# Reading a Helical Minibinder Against a DUF4157 Domain-Containing Protein

The target is a DUF4157 domain-containing protein from Actinomycetes; the sequence shown may be one domain of it.

Target sequence: MTAAQRLRQAANLINGSTVLGVAVAVAARTRLSSGPRGLILAAGYRWRLPFARAFTLGNVVLCRGPAHDLLSLPALLGHEERHCTQYAWCLGVPFIPLYLAAAGWSVLRTGNPGTANIFERHAGLAAGGYPSGESLASRGWS

The binder is a minibinder of 65 residues, in which helices 1 and 3 supply the contacts described below.

Starting design: EPPTYDELFDRMFDMMDNGPDEEEFKKLEKEFLELAKKNPDMDALIVFMTFFMMSQMHTAFKKFN

Computed backbone of the complex, before any changes:
């Protein structure tokens, strides 16, 4: 684990976003396990919202399938890891309303909460299953 | 040629990951403000709020050193 990854892990613990992620993972009765690069995997997420195959709260990546499915999808895991980085530098929990504002703006512009969402573009639209309009990755990923 | 908001955003996160110093922070802040003055839209607001949050994290880390 690099120094940057350790700092990100510490930042998300201090700012409360990882605590929130663990709380949601426990409340949703997921199976927690250690992930690569300081990530925590929460497998078997069964709540209706969010409508995503995986999502991130601090260092916690919650996914609907077993942990090994997520580990076999390094592009998706990398996309969620970029959200982990966003939590770290955007003060943790306050990142959530800013992300939702960006998502809402993207819906208004494109009809899709990711395509014009700058946080999703930073995380990698193709890796997250979002259309880009001109990206090579939009041609069949998801 | 000026950067896009996407390019500036990537550079801001890369700076934070690599351990920002005050000189690099001020350089990116200046570039952002120049871009935002020319292109005042919703992306500008979101990038502004992100940079503000990064500045608060940077100040907090300095206090704990």
């Amino acid at each position: 684990m690099t120094a940057a990854q350790r700092l990100r892990q510490a930042a998300n613990l201090i700012n409360g976003s990882t605590v929130l992620g663990v709380a949601v993972a426990v409340a949703a009765r997921t199976r927690l396990s250690s992930g690569p690069r300081g990530l925590i995997l929460a497998a078997g997420y069964r709540w209706r919202l969010p409508f995503a195959r995986a999502f991130t709260l601090g260092n916690v990546v919650l996914c609907r399938g077993p942990a090994h499915d997520l580990l076999s999808l390094p592009a998706l895991l990398g996309h969620e890891e970029r959200h982990c980085t966003q939590y770290a530098w955007c003060l943790g929990v306050p990142f959530i309303p800013l992300y939702l504002a960006a998502a809402g703006w993207s819906v208004l512009r494109t009809g899709n909460p990711g395509t014009a969402n700058i946080f999703e573009r930073h995380a990698g639209l193709a890796a997250g299953g979002y259309p880009s309009g001109e990206s090579l990755a939009s041609r069949g990923w998801s | 040629e000026p950067p896009t908001y996407d390019e500036l955003f990537d550079r801001m996160f890369d700076m934070m990951d690599n351990g920002p110093d005050e000189e690099e922070f001020k350089k990116l802040e200046k570039e952002f403000l120049e871009l935002a003055k020319k292109n005042p839209d919703m992306d500008a607001l979101i990038v502004f709020m992100t940079f503000f949050m990064m500045s608060q994290m940077h100040t907090a880390f300095k206090k704990f050193n």

Both the structures and the effects on binding in these notes were computed by a prediction model; they are reasonable guesses, not measurements.

The site is mostly helical and largely nonpolar, with the target's Trp89 near its center. On the binder's helix 1, Phe9 packed against the target's Ile118, Phe119 and His122, while Phe13 reached Thr85, Gln86, Trp89, Cys90 and His122. Met16 lay on Trp89, Asp17 hydrogen-bonded to it, and Asp6 formed a salt bridge with the target's Arg121. On helix 3, the binder's Met42, Ile46, Met49, Met53, Met54, Gln56, Met57 and Phe61 covered a stretch running from the target's Trp105 past Leu98 and Leu91 to Leu7.

Each candidate below carried its mutations on the baseline, the best design so far. Before reading on from each set of old contacts, try predicting the result.

## Tyrosine in place of Phe13, lysine in place of Phe61

The binder's Phe13 sat in a mixed pocket formed by the target's Thr85, Gln86, Trp89, Cys90 and His122. Its Phe61, near the end of helix 3, packed on the target's Leu7 and Trp89.

Predicted binding was far weaker, and the baseline stayed. The model found no reliable placement for this candidate, so its new contacts cannot be read. A likely factor is that both mutations brought polarity to largely nonpolar contacts, with a full charge at Lys61.

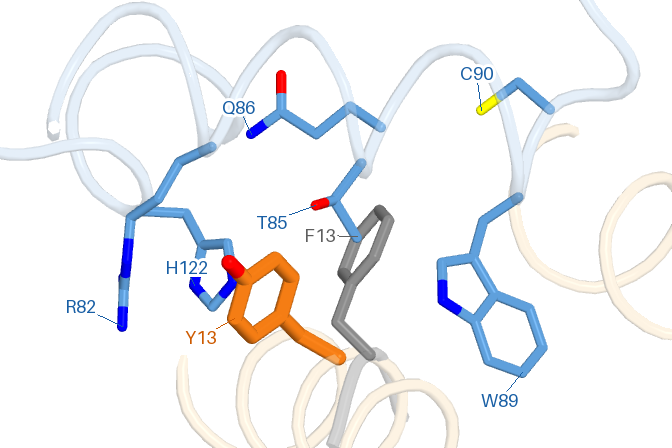
Tyrosine in place of the binder's Phe13, with the old side chain gray, the new one orange, and the target's Arg82, Thr85, Gln86, Trp89, Cys90 and His122 blue. These views use one predicted model apiece and draw its polar contacts as dashes; the text counts only contacts that most of the models share.

## Serine in place of Phe13, leucine in place of Met42, methionine in place of Ile46, leucine in place of Phe61

Phe13 and Phe61 had the contacts just described. Met42 packed on the target's Trp105, and Ile46 on its Leu98, Ala102 and Phe119.

This candidate was expected to reduce affinity greatly, so the baseline was kept. Again the predicted complex was too uncertain to show what the new residues touched. Serine is small and polar, and probably could not replace the bulk of Phe13; the other three mutations exchanged one nonpolar side chain for another, and their shares are unknown.

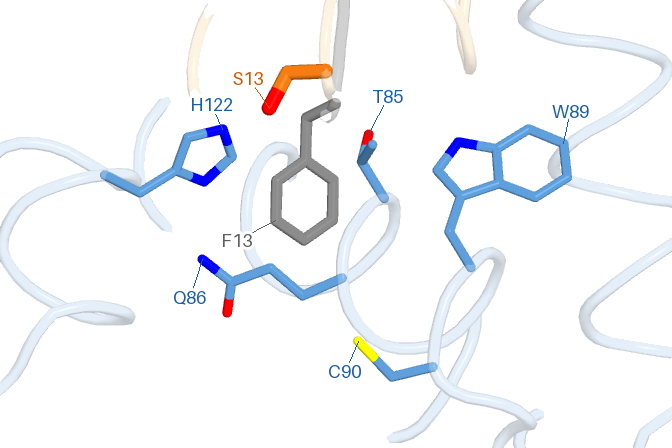
Serine in place of the binder's Phe13, laid onto the earlier design's pose, with the target's Thr85, Gln86, Trp89, Cys90 and His122.

## Tyrosine in place of Phe9, glutamate in place of Val47

The binder's Phe9 packed on the target's Ile118, Phe119 and His122. Val47, on helix 3, made only slight contact with Ile118.

Predicted binding dropped sharply, and the baseline did not change. No dependable interface emerged. Tyr9 added a hydroxyl and Glu47 a negative charge near nonpolar target residues, a plausible cost that the pair cannot divide between them.

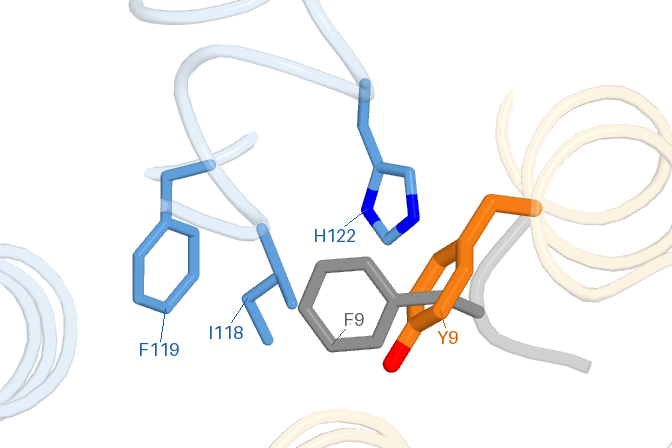
Tyrosine in place of the binder's Phe9, beside the target's Ile118, Phe119 and His122.

## Tyrosine in place of Asp6, lysine in place of Met16, methionine in place of Phe61

Asp6 paired its negative charge with the target's Arg121. Met16 packed on the target's Trp89, and Phe61 on Leu7 and Trp89.

The model expected a large loss of affinity, leaving the baseline in place. It gave no trustworthy contacts for the three new residues. Tyr6 could not keep the salt bridge, and Lys16 put a charge where a nonpolar side chain had met Trp89; either may have contributed.

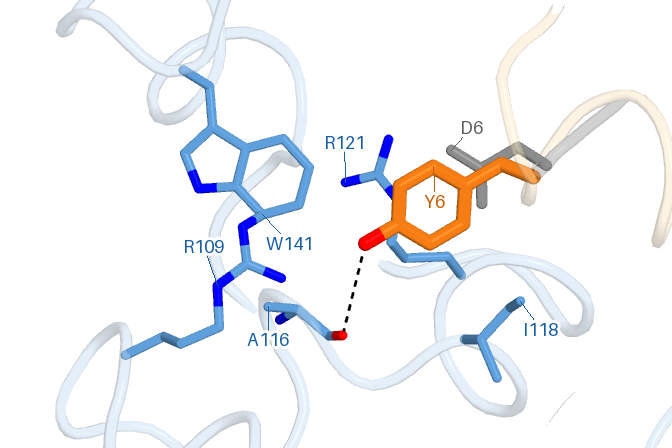
Tyrosine in place of the binder's Asp6, with the target's Arg109, Ala116, Ile118, Arg121 and Trp141.

## Leucine in place of Phe61, leucine in place of Phe64

Phe61 packed on the target's Leu7 and Trp89. Phe64, one turn further along helix 3, had no lasting contact with the target.

Predicted binding was stronger, and this candidate became the new baseline. Leu61 still packed on Trp89 but exchanged Leu7 for the target's Ile14, which Leu64 also reached. Leucine is smaller than phenylalanine yet still nonpolar, which may suit this patch; the two mutations came together, so neither earns the credit alone.

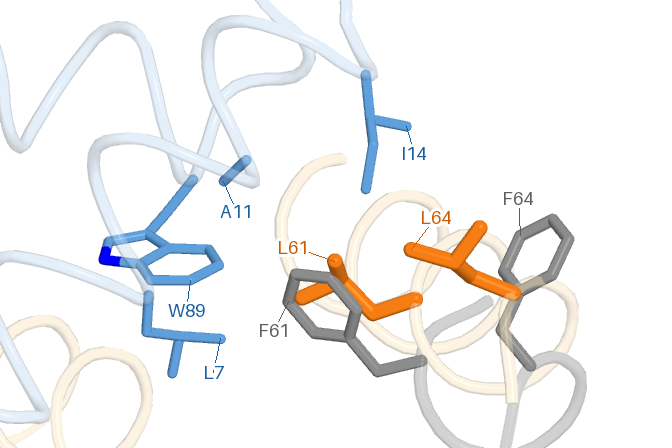
Leucines in place of the binder's Phe61 and Phe64, with the target's Leu7, Ala11, Ile14 and Trp89.

## Aspartate in place of Asn39, glutamine in place of Met54

Asn39 lay in a loop with no steady target contact. Met54 packed on the target's Trp89, and its backbone also hydrogen-bonded to the backbone of Trp89.

Affinity was expected to fall steeply, and the baseline stood. The complex could not be placed with confidence. Gln54 is more polar than methionine, which may make it a poorer partner for Trp89's broad aromatic surface.

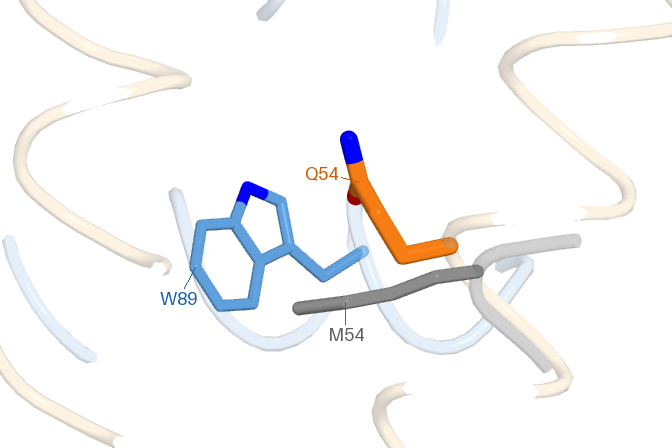
Glutamine in place of the binder's Met54, beside the target's Trp89.

## Glutamine in place of Met54, lysine in place of Ser55

Met54 held the same two contacts with the target's Trp89. Its neighbor Ser55 had no steady contact.

Predicted binding was again much weaker, so the baseline was retained. This time the interface was readable: Gln54 kept both the packing and the backbone hydrogen bond, and Lys55 touched nothing steadily. Elsewhere, the binder's Asp17 lost its hydrogen bond to Trp89 and Gln56 its packing on the target's Leu91. Gln54's polarity may be part of the cause, but its own contacts do not show the damage.

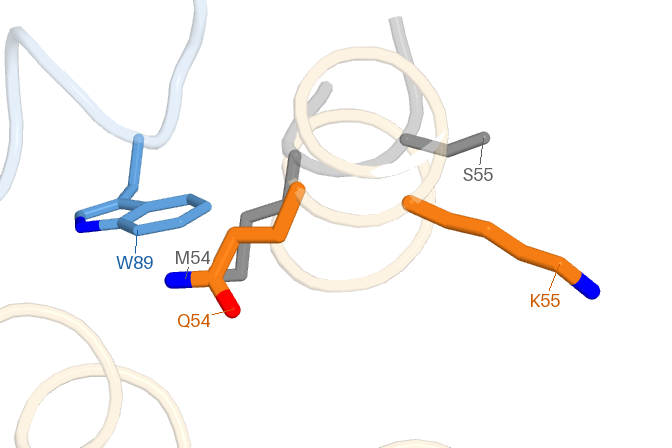
Glutamine in place of the binder's Met54 and lysine in place of Ser55, with the target's Trp89.

## Tyrosine in place of Phe9, glutamate in place of Asp17

Phe9 packed on the target's Ile118, Phe119 and His122, and Asp17 hydrogen-bonded to Trp89.

A large drop in predicted binding followed, with no change of baseline. The new contacts were too uncertain to interpret. Glu17 kept the charge but was longer than aspartate, while Tyr9 added polarity; one or both may have disturbed the fit.

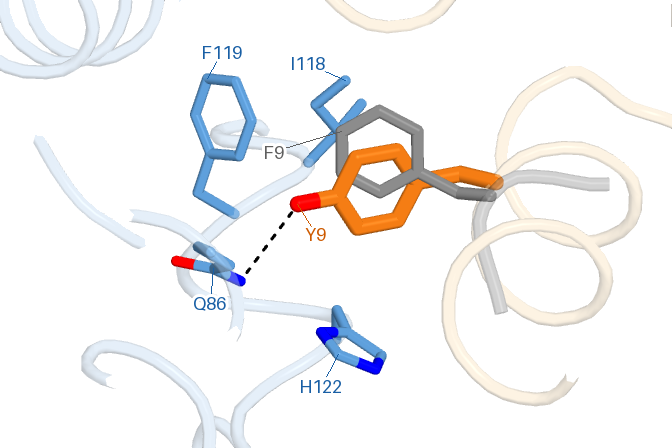
Tyrosine in place of the binder's Phe9, with the target's Gln86, Ile118, Phe119 and His122.

## Glutamine in place of Phe9, tyrosine in place of Met53

Phe9 had its usual three partners. Met53, on helix 3, packed on the target's Cys90, Leu91, Pro94 and Leu98.

Predicted binding was weaker, though not drastically so, and the baseline remained. Gln9 kept only Ile118, whereas Tyr53 held all four of Met53's contacts. The binder shifted: Phe13 gained Ile118 and Phe119 but lost Thr85 and Gln86, Met16 gained Gln86, and Asp6 lost its salt bridge with Arg121. Losing an aromatic, nonpolar side chain at position 9 probably weakened that end of the interface.

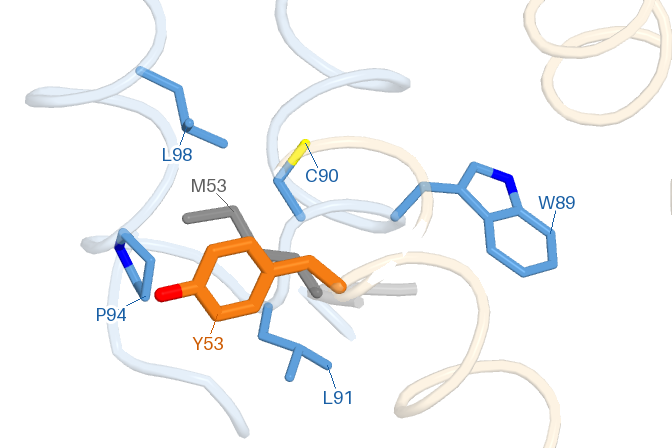
Tyrosine in place of the binder's Met53, with the target's Trp89, Cys90, Leu91, Pro94 and Leu98.

## Serine in place of Asp6, serine in place of Asp10, leucine in place of Ile46, histidine in place of Met53

In the baseline, Asp6 and Asp10 formed salt bridges with the target's Arg121 and Arg82. Ile46 packed on Leu98, Ala102, Ile118 and Phe119, and Met53 on Cys90, Leu91, Pro94 and Leu98.

This combination was predicted to bind far less well, and the baseline held. No clear interface was predicted. Two negative charges facing arginines were gone and a more polar histidine faced a mainly nonpolar patch, but four simultaneous mutations leave the cause open.

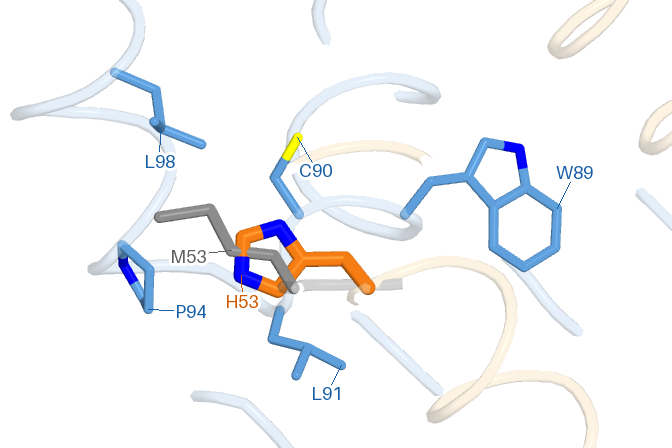
Histidine in place of the binder's Met53, with the target's Trp89, Cys90, Leu91, Pro94 and Leu98.

## Asparagine in place of Asp41, glutamine in place of Met54, isoleucine in place of Gln56

Asp41, in a loop, had no steady contact. Met54 met the target's Trp89 through both packing and backbone, and Gln56 packed on Leu91.

Predicted binding fell a long way; the baseline was unchanged. Asn41 still touched nothing steadily, and Ile56 stayed on Leu91. Gln54 kept its packing but lost the backbone hydrogen bond, while Asp17's hydrogen bond to Trp89 and Met57's packing on the target's Ala11 also disappeared. Gln54's added polarity is a reasonable suspect, though this candidate alone cannot prove it.

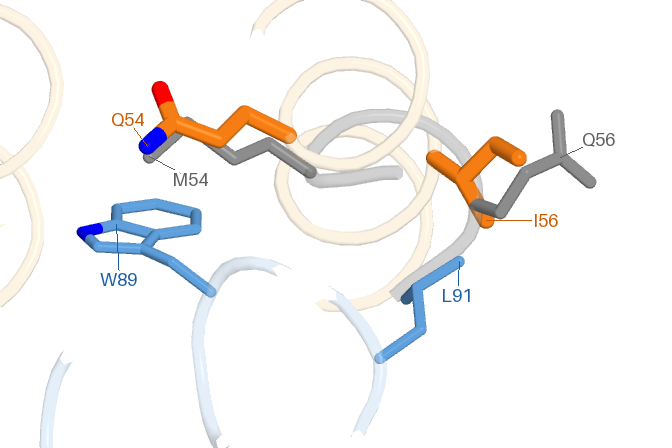
Glutamine in place of the binder's Met54 and isoleucine in place of Gln56, with the target's Trp89 and Leu91.

## Phenylalanine in place of Tyr5, glutamine in place of Ala60, phenylalanine in place of Leu61

Tyr5 grazed the target's Ile118, and Ala60 had no steady contact. Leu61 packed on Ile14 and Trp89.

The candidate was expected to reduce affinity strongly, so it was not carried forward. Its contacts could not be resolved. Phe61 restored the starting residue's larger ring, which may fit less well beside Leu64, but the accompanying mutations prevent a firm conclusion.

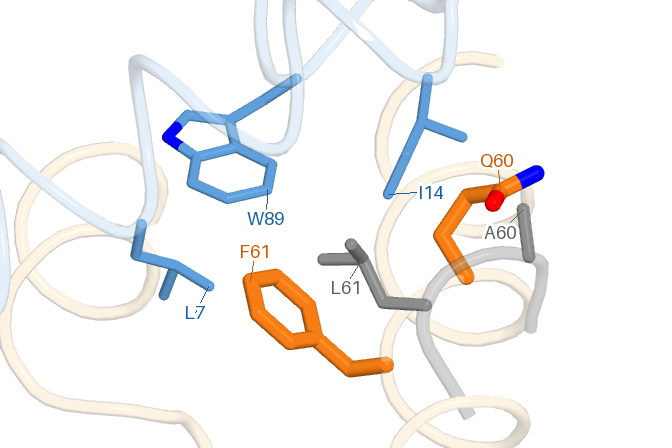
Phenylalanine in place of the binder's Leu61 and glutamine in place of Ala60, laid onto the earlier design's pose, with the target's Leu7, Ile14 and Trp89.

## Serine in place of Asp6, asparagine in place of Asp41, isoleucine in place of Gln56

Asp6 made a salt bridge with the target's Arg121, Asp41 had no steady contact, and Gln56 packed on Leu91.

Here predicted binding was stronger, and the candidate became the baseline. Ser6 replaced the salt bridge with a hydrogen bond to Arg121, Asn41 remained without contact, and Ile56 still packed on Leu91. Met53 nevertheless lost Pro94 and Leu98, and Met54 lost its backbone hydrogen bond to Trp89. The contacts do not explain the gain. One comparison is useful: the preceding Gln54 candidate shared the mutations at 41 and 56 but had glutamine at 54 instead of serine at 6, so those shared mutations were not enough to secure a gain.

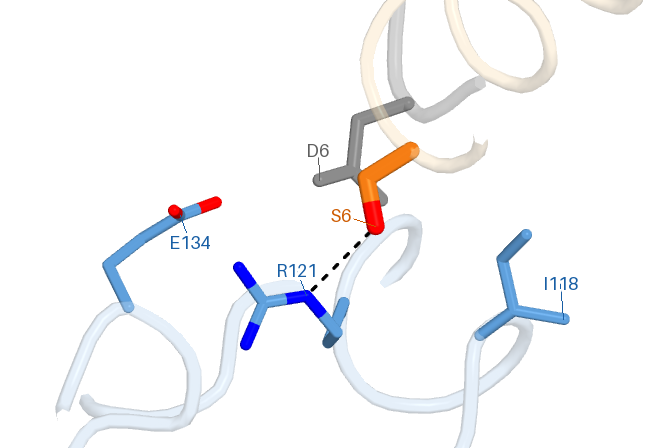
Serine in place of the binder's Asp6, with the target's Ile118, Arg121 and Glu134.

## Lysine in place of Ser6, valine in place of Thr50, leucine in place of Met57, tryptophan in place of Leu61

Ser6 hydrogen-bonded to the target's Arg121. Thr50 made marginal contact with Cys90, Leu98 and Phe119, Met57 packed on Trp89 and Leu91, and Leu61 now packed on Leu7.

Predicted binding was far weaker, and the baseline stayed put. The model could not fix the new contacts. Lys6 placed a positive charge near positively charged Arg121, and Trp61 was much bulkier than leucine; both are plausible problems, neither isolated.

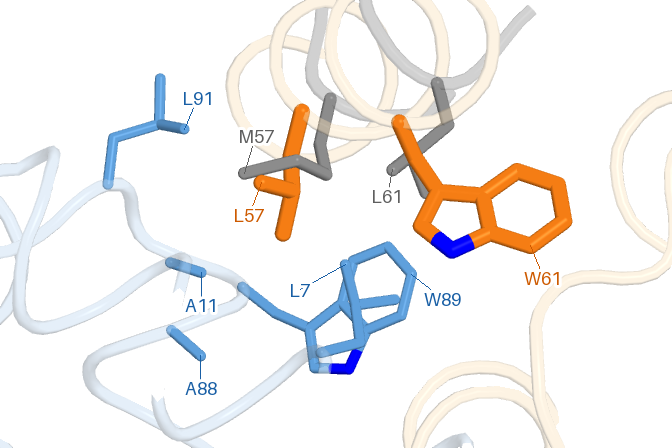
Leucine in place of the binder's Met57 and tryptophan in place of Leu61, with the target's Leu7, Ala11, Ala88, Trp89 and Leu91.

## Serine in place of Asp17, isoleucine in place of Met53

Asp17 hydrogen-bonded to the target's Trp89, and Met53 packed on Cys90 and Leu91.

Despite their modest appearance, these mutations were expected to cut affinity heavily, and the baseline was kept. Ser17 retained the hydrogen bond and Ile53 retained both contacts. Phe13 gained Cys90, but Ile46 lost Leu98, Met54 lost Trp89 and Ile56 lost Leu91. The direct contacts do not explain the fall; the losses nearby suggest a looser fit along helix 3.

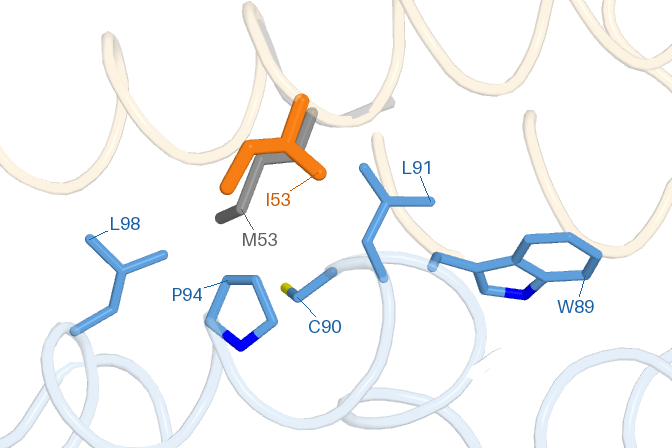
Isoleucine in place of the binder's Met53, with the target's Trp89, Cys90, Leu91, Pro94 and Leu98.

## Serine in place of Glu1, glycine in place of Glu24, phenylalanine in place of Leu45, valine in place of Leu61

Glu1, Glu24 and Leu45 had no steady target contact. Leu61 packed on the target's Leu7.

Predicted binding improved, and this candidate became the baseline. Ser1 and Gly24 still touched nothing steadily, Phe45 brushed Leu98, and Val61 kept Leu7. Thr50 gained packing on Cys90, while Ile46 lost Leu98. Val61 is compact and nonpolar, in keeping with its Leu7 contact, but the gain cannot be assigned to any one mutation.

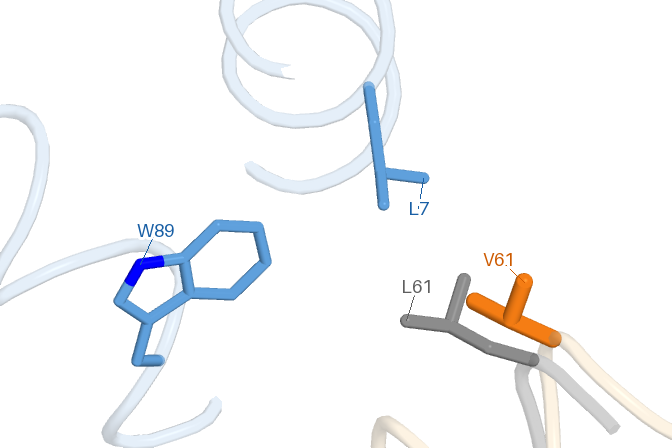
Valine in place of the binder's Leu61, with the target's Leu7 and Trp89.

## Aspartate in place of Asn39, glutamine in place of Met54, on the newer baseline

This pair had appeared before, on an earlier baseline. Asn39 still had no steady contact; Met54 now met the target's Trp89 through packing alone.

The change of background did not help: predicted binding was much weaker, and the baseline remained. No interface could be assigned confidently. The result fits the view that polar Gln54 is a poor match for Trp89, although Asp39 was also present.

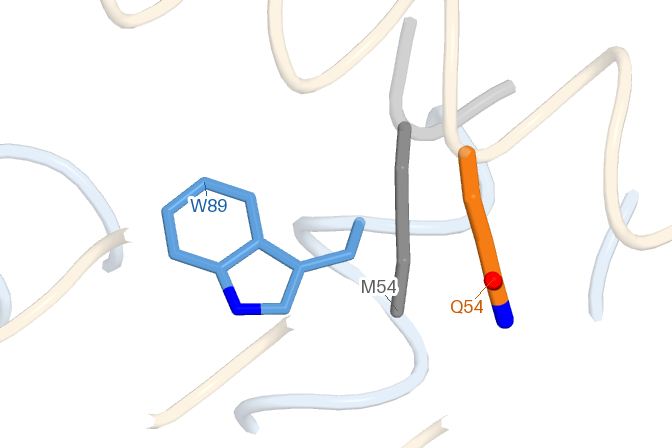
Glutamine in place of the binder's Met54, laid onto the earlier design's pose, with the target's Trp89.

## Asparagine in place of Asp10, glutamate in place of Asp43, leucine in place of Phe45

Asp10 lightly touched the target's His122, Asp43 formed a salt bridge with Arg109, and Phe45 brushed Leu98.

The model expected much lower affinity, so the baseline was retained. Asn10 kept its light touch, Leu45 lost its own, and Ile46 gained Ala101. Glu43 packed on Ile118 instead of pairing with Arg109. Although glutamate has the same charge as aspartate, its extra length may have upset that pairing, a likely part of the loss.

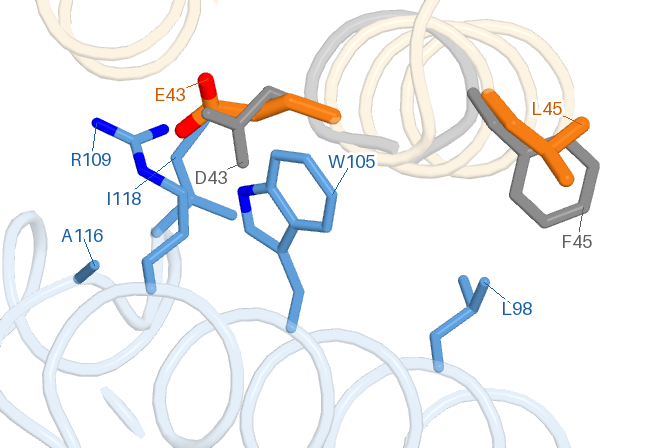
Glutamate in place of the binder's Asp43 and leucine in place of Phe45, with the target's Leu98, Trp105, Arg109, Ala116 and Ile118.

## Tyrosine in place of Phe9, arginine in place of Met16, asparagine in place of Met53, glutamine in place of Met54

Phe9 packed on the target's Ile118, Phe119 and His122. Met16 and Met54 both lay on Trp89, and Met53 on Cys90 and Leu91.

Predicted binding was far weaker, and the baseline was unchanged. The model offered no dependable contacts. All four mutations added polarity, and Arg16 added charge, at positions where nonpolar side chains had packed; that shared feature probably explains much of the loss.

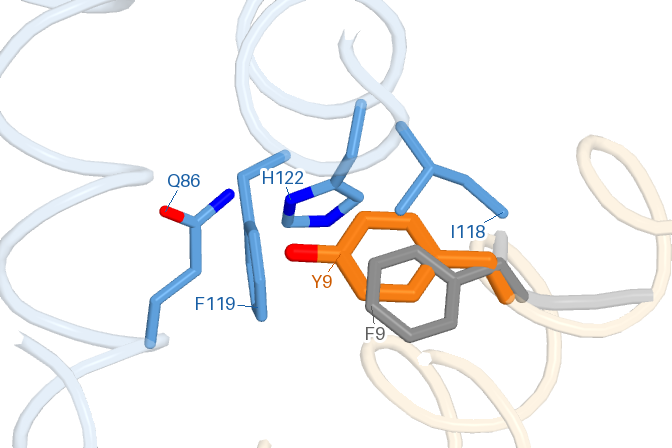
Tyrosine in place of the binder's Phe9, laid onto the earlier design's pose, with the target's Gln86, Ile118, Phe119 and His122.

## The overall best design

The best design was the candidate with Ser1, Gly24, Phe45 and Val61, which also carried the earlier Ser6, Leu64, Asn41 and Ile56. Its predicted binding was far stronger than that of the starting design.

Final design: SPPTYSELFDRMFDMMDNGPDEEGFKKLEKEFLELAKKNPNMDAFIVFMTFFMMSIMHTAVKKLN

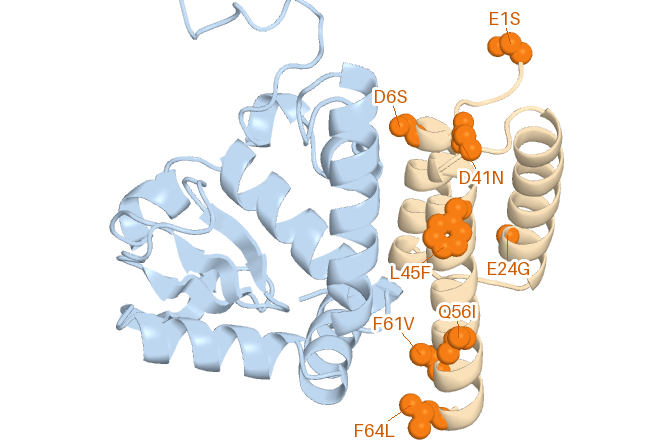
The whole final complex, with the target pale blue, the binder pale orange, and the side chains that differ from the start shown as orange spheres.

## What this target wants from a binder

The predictions favor a nonpolar face built around the target's Trp89. On helix 1, they favor phenylalanine at 9 and 13: every replacement tried there accompanied weaker predicted binding, including tyrosine, which differs by one hydroxyl. Met16 belongs to the same surface, and both candidates with a positive charge there did poorly.

On helix 3, Met53 and Met54 look hardest to replace. Tyrosine, histidine, isoleucine and asparagine at 53 all came with losses, even when contacts persisted. Glutamine at 54 came with a large loss in every background, always alongside other mutations. Position 61 was more adjustable: leucine and then valine appeared in improved designs, while lysine, methionine, tryptophan and a return to phenylalanine appeared in poorer ones. A compact nonpolar residue is the sensible choice there. Isoleucine at 56 can sit on the target's Leu91, but its own contribution is unresolved.

Polar contacts need matching at the edges. Serine at 6 can hydrogen-bond to the target's Arg121, whereas lysine there risks repulsion. Aspartate at 43 pairs with Arg109, and aspartate at 17 hydrogen-bonds to Trp89; replacements at both accompanied losses, but never alone.

Above all, the predictions advise against placing polar or charged side chains on the nonpolar center. They also caution that a preserved contact does not guarantee preserved affinity, and that mutations tested together should share both credit and blame.